Design review of a minibinder against MORN repeat-containing protein 4

The starting design is an 84-residue minibinder that lies along an extended strand of its target, MORN repeat-containing protein 4 from Elysia. The target sequence may represent just one domain of that protein.

Target sequence: MFAPLADLFEITFIPLYEGNFAQGQFQGYGIFYRQDGMRYEGEFKAGSMHGLGIVSFADGSHGLPRNEGYFEKDRLVRREKCSRTIQRARDTARTARDQCS

Starting design: QKNLIEVPFQFNGKKYELKIDKNGKLYDSKSKKIKDKSYIVEDGGKTLEITAKFDKDKKPILLIKQFDDGKARAFILTLKKKKQ

A model of the two together, with the target as the first chain:
């Protein structure tokens, strides 16, 4: 519902976060976007990447070895497949995008 | 006296105007300086937070955060004058 009235400006939208939040912090499921093109899709706790998720880099890769698994305080600590959590993060981000637009 | 970038916008069907100087300071529609780091609008349980920042080329950008009922969306809005 934010709509710049920009007849005089060329406007570029660059996402940073779409998902759940509580108590002023990223929480639950979401997608975080970093300005270098990295993104994380998964679970958050207390504003940090925490729980199951996957990292993608600007080139669309997930790194070698693949950065999918369990995160604590923004660090991958154990690799495992978590396709269901990734899909939930994507669905939650889509809902946040639609609800907050 | 000041060269302010004017940013008119709508939020929840209401019109607002934010102004930004070249140093990233924010001003309201009456050109009064906003002392906080962010301009905040609350309407009907929805919150809009706008913060002025600079990109790597020292050009002003806006960090926009929207909060509504347990969901958040944050994004960057770049402001580039259209060519003549």
């Amino acid at each position: 519902m934010f709509a710049p009235l920009a007849d005089l400006f060329e406007i570029t939208f660059i996402p940073l976060y779409e998902g759940n939040f509580a108590q002023g912090q990223f929480q639950g499921y979401g997608i975080f976007y970093r300005q270098d093109g990295m993104r994380y899709e998964g679970e958050f706790k207390a504003g940090s990447m925490h729980g199951l998720g996957i990292v993608s880099f600007a080139d669309g890769s997930h790194g070698l070895p693949r950065n999918e698994g369990y995160f604590e305080k923004d660090r991958l600590v154990r690799r495992e497949k978590c396709s269901r959590t990734i899909q939930r993060a994507r669905d939650t981000a889509r809902t946040a995008r639609d609800q907050c637009s | 006296q000041k060269n302010l970038i004017e940013v008119p916008f709508q939020f929840n069907g209401k019109k607002y105007e934010l102004k930004i100087d070249k140093n990233g300071k924010l001003y309201d529609s009456k050109s009064k300086k906003i002392k906080d780091k962010s301009y905040i609008v609350e309407d009907g349980g929805k919150t809009l937070e706008i913060t002025a920042k600079f990109d790597k080329d020292k050009k002003p950008i806006l960090l926009i955060k929207q909060f509504d009922d347990g969901k958040a969306r944050a994004f960057i809005l770049t402001l580039k004058k259209k060519k003549q």

Every structure and binding effect described here is computed, not measured.

The binder's seventh strand and its flanking loops, from Gly70 to Lys82, form a ladder of backbone hydrogen bonds with the target between Phe21 and Leu8. The binder's first strand meets the target's N-terminal segment, where target Phe2 sits among binder Phe9, Phe11, Leu48, Ile50, Ile64, Phe75 and Leu77. Binder Gln66, Asp68, Lys71 and Arg73 meet the target's C-terminal helix and tail, and Arg73 also forms a salt bridge with target Glu18. Each variant is made from the best design so far, initially this one, and every replacement is in the binder.

Against the starting design, the Ile50 to Phe variant loses on predicted affinity. Ile50, in the fifth strand, rests against target Phe2, whereas the new ring finds no lasting contact with the target. Binder Phe11 and Phe75 also lose touch with Phe2, suggesting that the extra bulk disturbs this hydrophobic cluster. Ile50 stays.

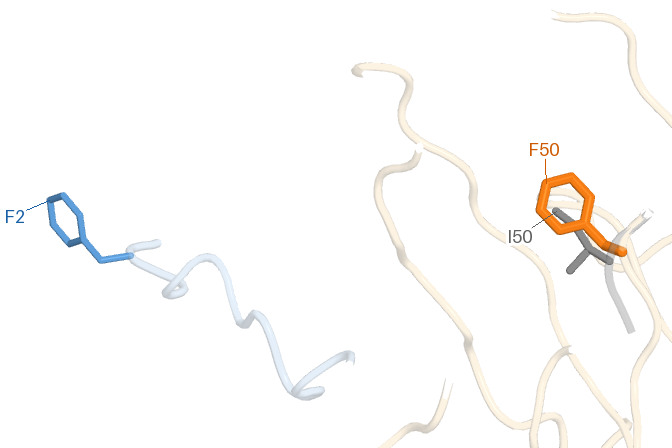
Ile50 to Phe beside target Phe2, with the old side chain in gray, the new one in orange and the target in blue. These views use one predicted model apiece and draw its polar contacts as dashes; some don't hold up in repeat predictions, and the text doesn't count them.

If Glu6 were changed to Pro, predicted binding would be about the same. Glu6, in the first strand, only grazes target Phe9, and proline makes no stable contact, so there appears to be little to lose. The replacement is not kept.

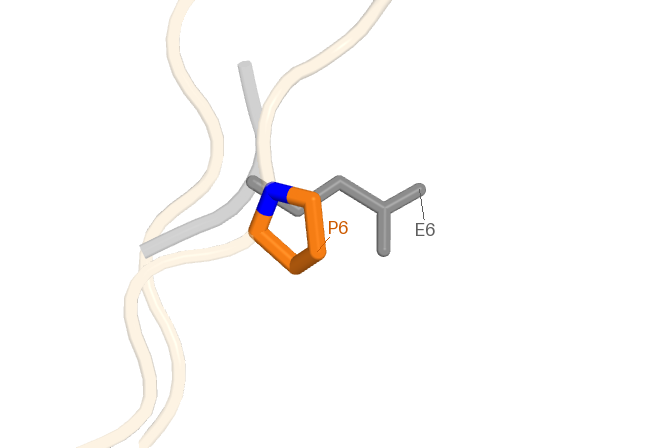
Glu6 to Pro, with no target residue near enough to draw.

With Glu6 to Lys, binding holds steady in the model. Lysine gives up the faint contact with target Phe9 and finds no regular partner. Since even reversing the charge makes little difference, this side chain probably contributes little to the interface. Glu6 stays.

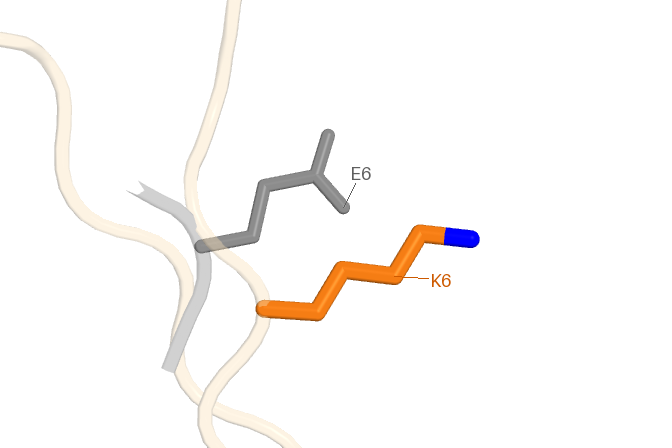
Glu6 to Lys, with no target residue within drawing range.

The prediction for Phe75 to Tyr places it far above the starting design. Both rings, midway along the seventh strand, lie against target Phe2 and Phe13, and no hydrogen bond to the target appears for the added hydroxyl. The first strand, however, engages differently: binder Val7 gains contact with target Leu5, and binder Pro8 with target Pro4 and Leu8, while backbone bonds to target Ala3 and Leu5 disappear. This repacking may contribute, though how the hydroxyl brings it about is unclear. The Tyr75 variant becomes the best design so far.

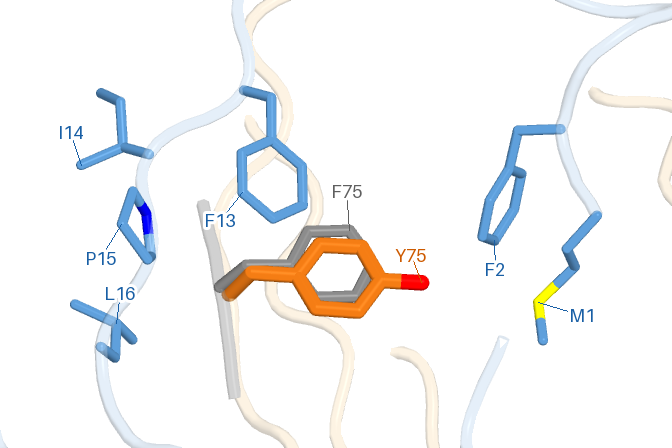
Phe75 to Tyr, with target Met1, Phe2 and Phe13 through Leu16.

Against the best design so far, the Lys82 to Leu variant loses heavily on predicted affinity. Lys82, in the loop after the seventh strand, hydrogen-bonds to the backbone of target Ala6 and lies along Asp7, Leu8 and Phe9. Leucine gains a backbone bond with target Leu8 and contact with Glu10, but loses Ala6 and Asp7. A positive hydrogen-bond donor probably suits the end of this short target helix, with its free carbonyls and nearby acid. Lys82 stays.

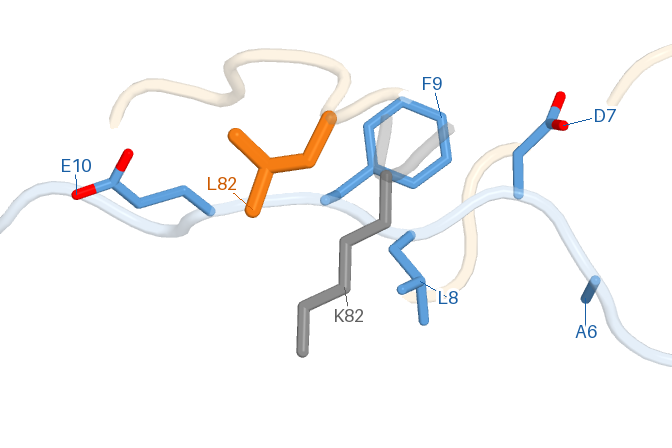
Lys82 to Leu, with target Ala6 through Glu10.

If Pro8 were changed to Ile, predicted binding would be severely compromised. Pro8, in the first strand, nestles against target Pro4, Leu5 and Leu8. Isoleucine holds none of these, and the backbone bond between binder Gln10 and target Met1 also goes. Proline's compact ring and restricted backbone seem to supply something that hydrophobicity alone cannot, and it is retained.

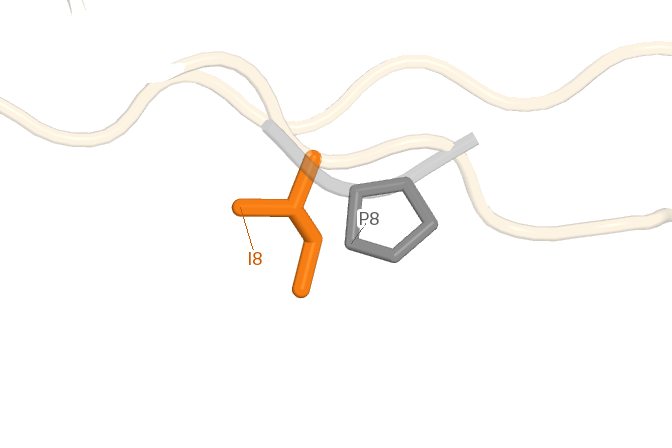
Pro8 to Ile, with the old binder laid onto the new pose and no target residue close enough to draw.

With Tyr75 to Gly, modelled binding drops. Removing the ring removes its packing against target Phe2 and Phe13, leaving only glancing contacts along the target strand. Binder Ile64 picks up target Phe13, but apparently cannot make up for the missing side chain. Tyr75 stays.

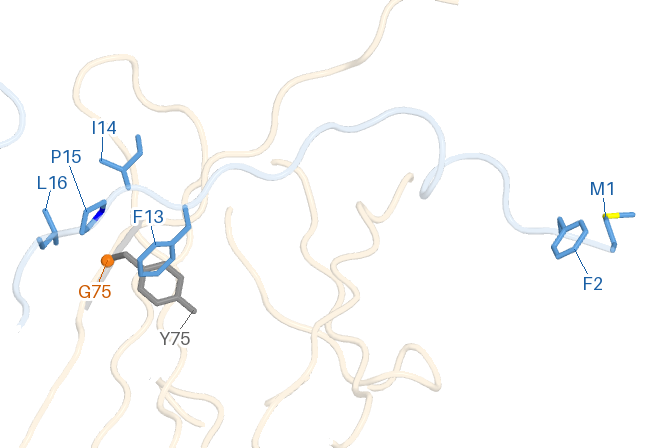
Tyr75 to Gly, with target Met1, Phe2 and Phe13 through Leu16.

The calculation for Tyr75 to Glu places it below the best design so far. Like glycine, glutamate only brushes target Phe13 through Leu16 and loses Phe2. Together, the two variants suggest that this spot between two target rings calls for an aromatic side chain, and tyrosine is kept.

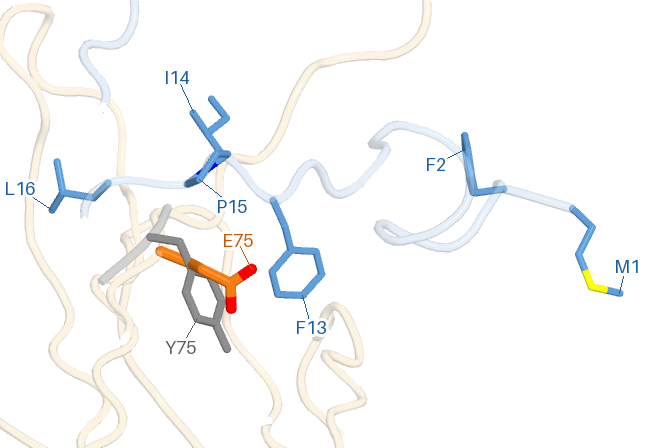
Tyr75 to Glu, with target Met1, Phe2 and Phe13 through Leu16.

Compared with the best design so far, the Ala74 to Met variant ties on predicted affinity. This seventh-strand position keeps its backbone bonds with target Leu16 and Tyr17, and methionine also reaches target Tyr17, Phe21 and Phe26 with its side chain. Meanwhile, binder Val7 and Pro8 lose contacts with the target's short helix, so gains and losses may cancel. Ala74 stays.

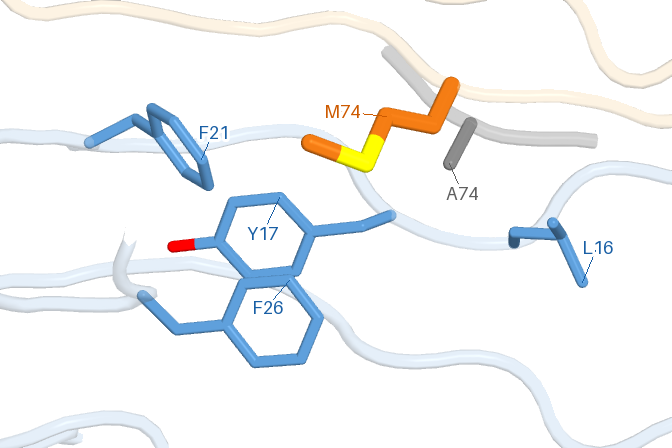
Ala74 to Met, with target Leu16, Tyr17, Phe21 and Phe26.

If Ile5 were changed to Ala, binding would be expected to weaken. Ile5, in the first strand, leans on target Phe9, while alanine meets target Leu5 and Leu8 instead. Binder Pro8 loses target Pro4 and Leu8, and binder Phe9 loses target Phe2. The larger side chain may help position the whole strand, and it is retained.

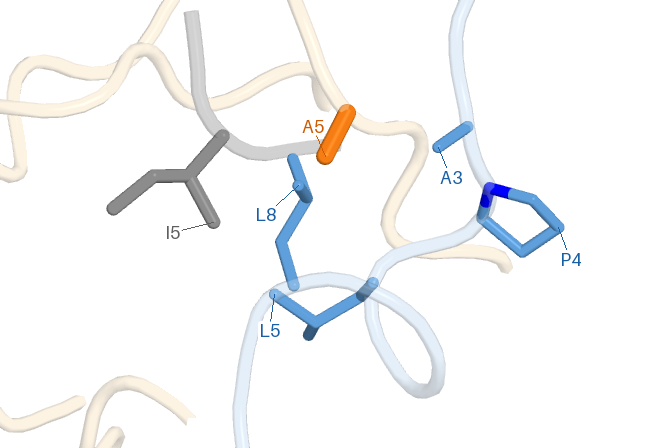
Ile5 to Ala, with the old binder laid onto the new pose beside target Ala3, Pro4, Leu5 and Leu8.

With Lys81 to Leu, binding falls in the model. Either side chain, at the end of the seventh strand, touches target Phe9, so the local contacts do not explain the result. Some first-strand contacts are lost, which could point to an indirect effect. Lys81 stays.

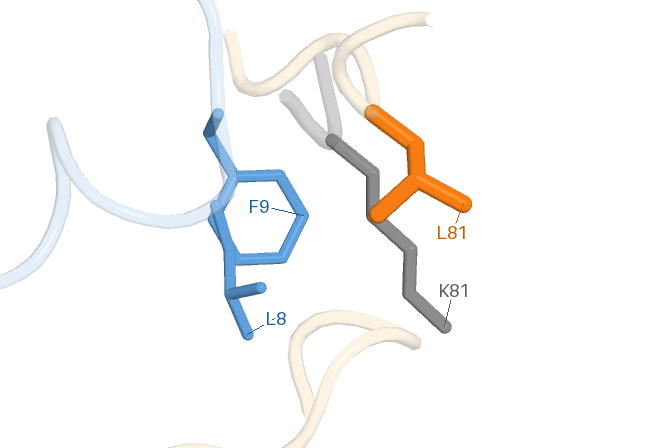
Lys81 to Leu, with target Leu8 and Phe9.

The prediction for Lys71 to Asp puts it far below the best design so far. Lys71, at the start of the seventh strand, stretches across Thr95 and Ala96 in the target's C-terminal helix. Aspartate trades that packing for a hydrogen bond to target Asn20. It is probably too short to reach the helix, although length and charge change together here and either could matter. Lys71 stays.

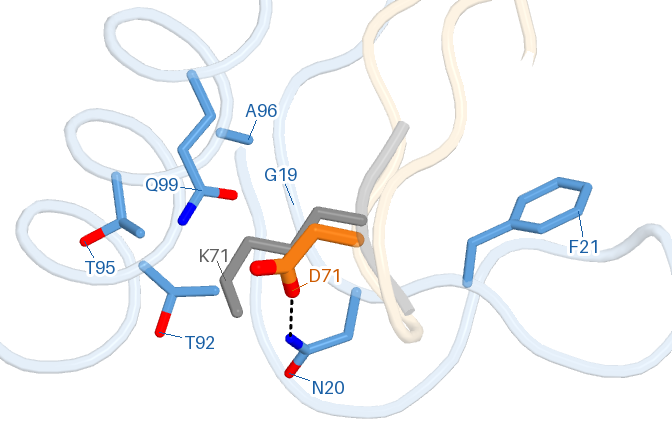
Lys71 to Asp, with target Gly19 through Phe21, Thr92, Thr95, Ala96 and Gln99.

Against the best design so far, the Thr78 to Val variant wins on predicted affinity. Both residues join the seventh strand to target Thr12 through the backbone, and the only change elsewhere is that binder Ile50 loses target Phe2, so the contacts do not account for the gain. Valine has a methyl in place of threonine's hydroxyl, and a nonpolar, strand-favoring side chain may sit better in this pairing. The design carrying Tyr75 and Val78 becomes the best design so far.

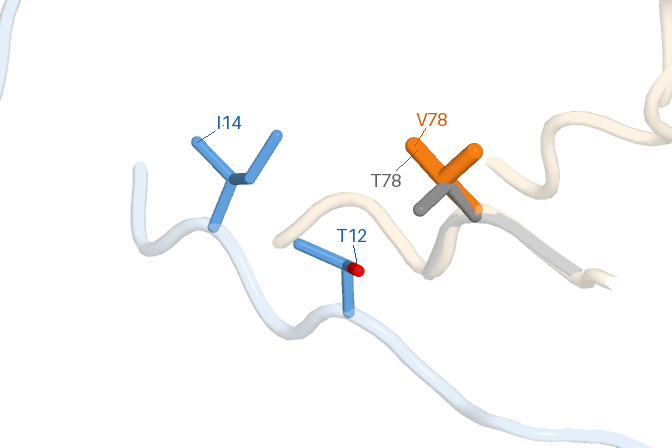
Thr78 to Val, with target Thr12 and Ile14.

If Gln10 were changed to Pro, predicted binding would suffer greatly. Gln10 ties the first strand to target Met1 through a backbone hydrogen bond, while proline keeps no steady hold on the target. Proline lacks a backbone amide hydrogen and often distorts strands, which plausibly matters more here than at binder position 6, where there is no such bond to the target. Gln10 stays.

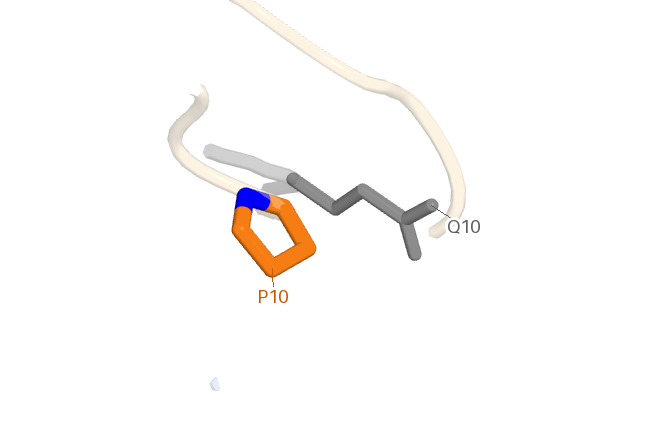
Gln10 to Pro, with the old binder laid onto the new pose and no target residue near enough to show.

With Lys82 to Leu, now made alongside Val78, modelled binding drops sharply. Leucine keeps the backbone bond with target Leu8 and reaches Glu10, but again gives up the hydrogen bond to Ala6 and the contact with Asp7. The same result in two backgrounds strengthens the inference that these lysine interactions matter. Lys82 is retained.

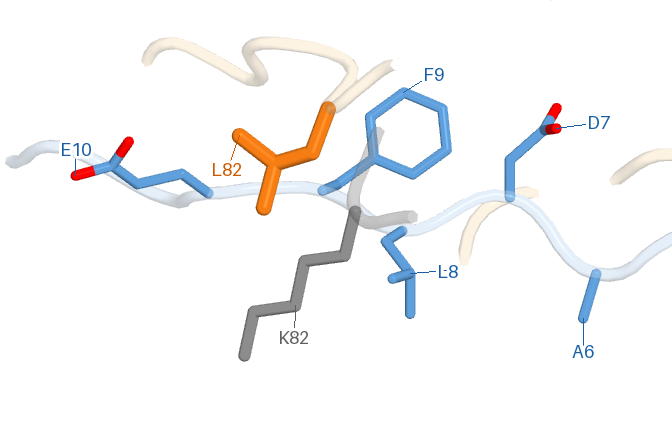
Lys82 to Leu, shown with target Ala6, Asp7, Leu8, Phe9 and Glu10.

The calculation for Ala72 to Val places it far below the best design so far. In the seventh strand, both residues bond to the backbone of target Gly19 and touch Phe21, and valine adds contact with target Tyr17. Yet binder Phe11 and Leu48 lose target Met1. A branched side chain may crowd this site and shift the binder, so an added contact need not mean a better fit. Ala72 stays.

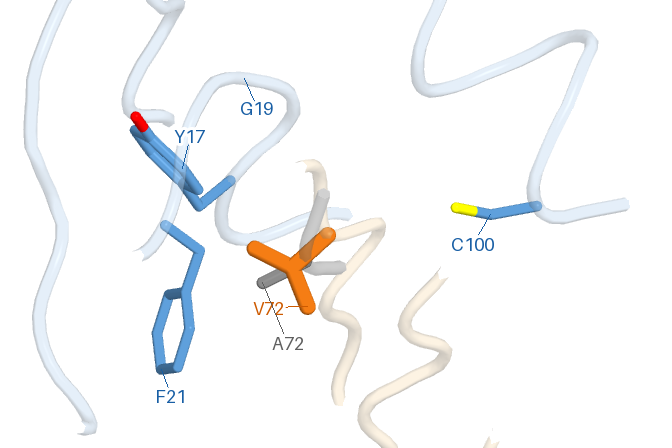
Ala72 to Val, with target Tyr17, Gly19, Phe21 and Cys100.

Set against the best design so far, the Val78 to Asp variant loses by a wide margin on predicted affinity. The backbone bond with target Thr12 survives, though first-strand contacts with target Met1, Pro4 and Leu5 are lost. Aspartate is charged and a poor strand former, and the order of valine, then threonine, then aspartate fits a preference for a nonpolar, strand-favoring residue. Val78 stays.

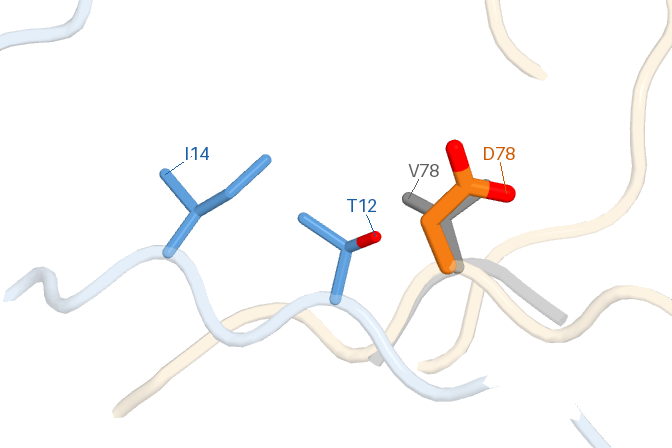
Val78 to Asp, with target Thr12 and Ile14.

If Ile64 were changed to Tyr, predicted binding would be compromised. Ile64, in the sixth strand, helps enclose target Phe2. Tyrosine contacts target Phe21 instead, and binder Phe9 also parts from target Phe2. As at binder position 50, an aromatic ring seems to fit poorly in the space an isoleucine occupies. Ile64 is retained.

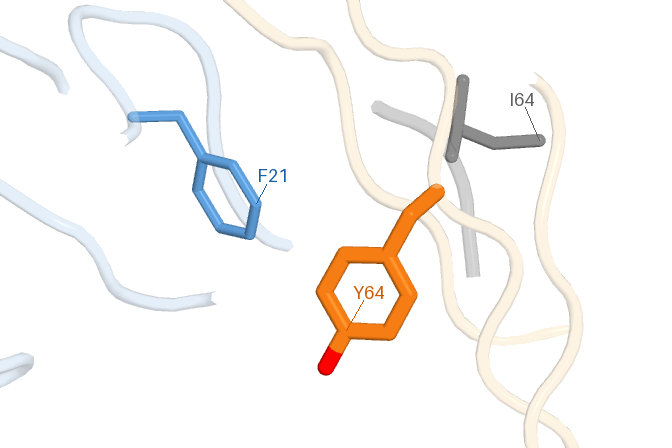
Ile64 to Tyr, with the old binder laid onto the new pose beside target Phe21.

With Lys80 to Tyr, binding falls steeply in the model. This seventh-strand position keeps its backbone bond with target Glu10, and the ring adds packing against that residue, but binder Gln10, Phe11 and Leu48 all lose target Met1. That rearrangement may be responsible, as may the removal of a positive charge near the target's glutamate, though Lys80 shows no salt bridge to it. Lys80 stays.

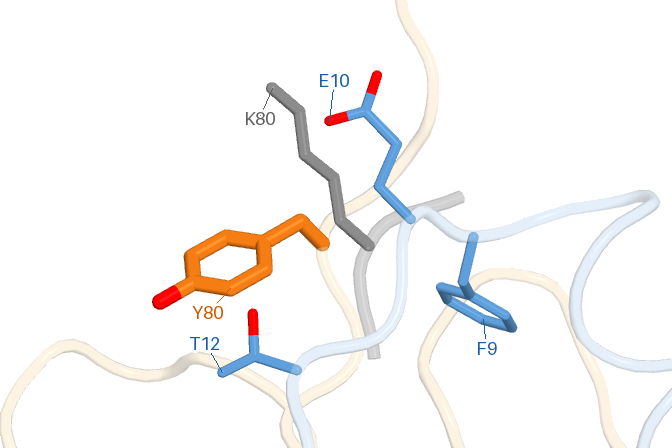
Lys80 to Tyr, with target Phe9, Glu10 and Thr12.

The best design overall carries two replacements, Phe75 to Tyr and Thr78 to Val. It is predicted to bind far better than the starting design, and its interface is modelled with confidence.

Final design: QKNLIEVPFQFNGKKYELKIDKNGKLYDSKSKKIKDKSYIVEDGGKTLEITAKFDKDKKPILLIKQFDDGKARAYILVLKKKKQ

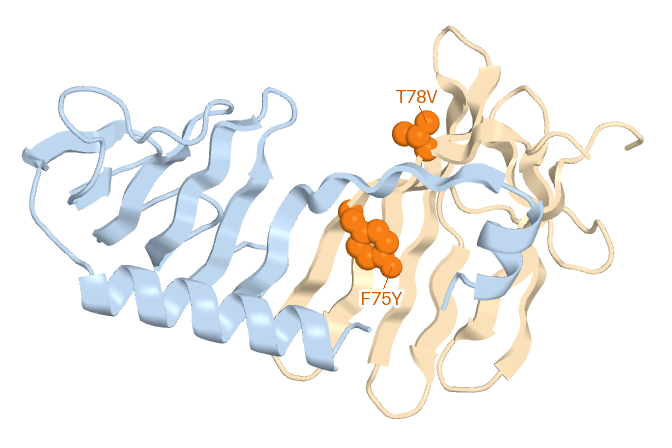
The whole final complex, with the target in pale blue, the binder in pale orange and the changed side chains, Tyr75 and Val78, as orange spheres.

For this target, the predictions favor a binder that pairs a long strand with target Leu8 through Phe21 and packs against both ends of the target chain. Along the binder's strand, they favor tyrosine at 75 against target Phe2 and Phe13, a nonpolar strand former such as valine at 78, and a small residue at 72 beside target Phe21. Lysine is preferred at binder position 71, where it reaches the target's C-terminal helix, and at 82, where it bonds to target Ala6. It also outperforms the single alternatives tried at 80 and 81, for less clear reasons. Around the target's N-terminal segment, the binder does best with isoleucine at 5, 50 and 64, proline at 8, and a residue at 10 whose backbone can bond to target Met1.

The predictions argue against removing the ring at binder position 75, putting aromatic bulk at 50, 64 or 80, branching at 72, aspartate at 71 or 78, proline at 10, and leucine at 81 or 82. Position 6 accepts proline or lysine and position 74 accepts methionine, so these offer room for variation, though with no predicted gain in binding.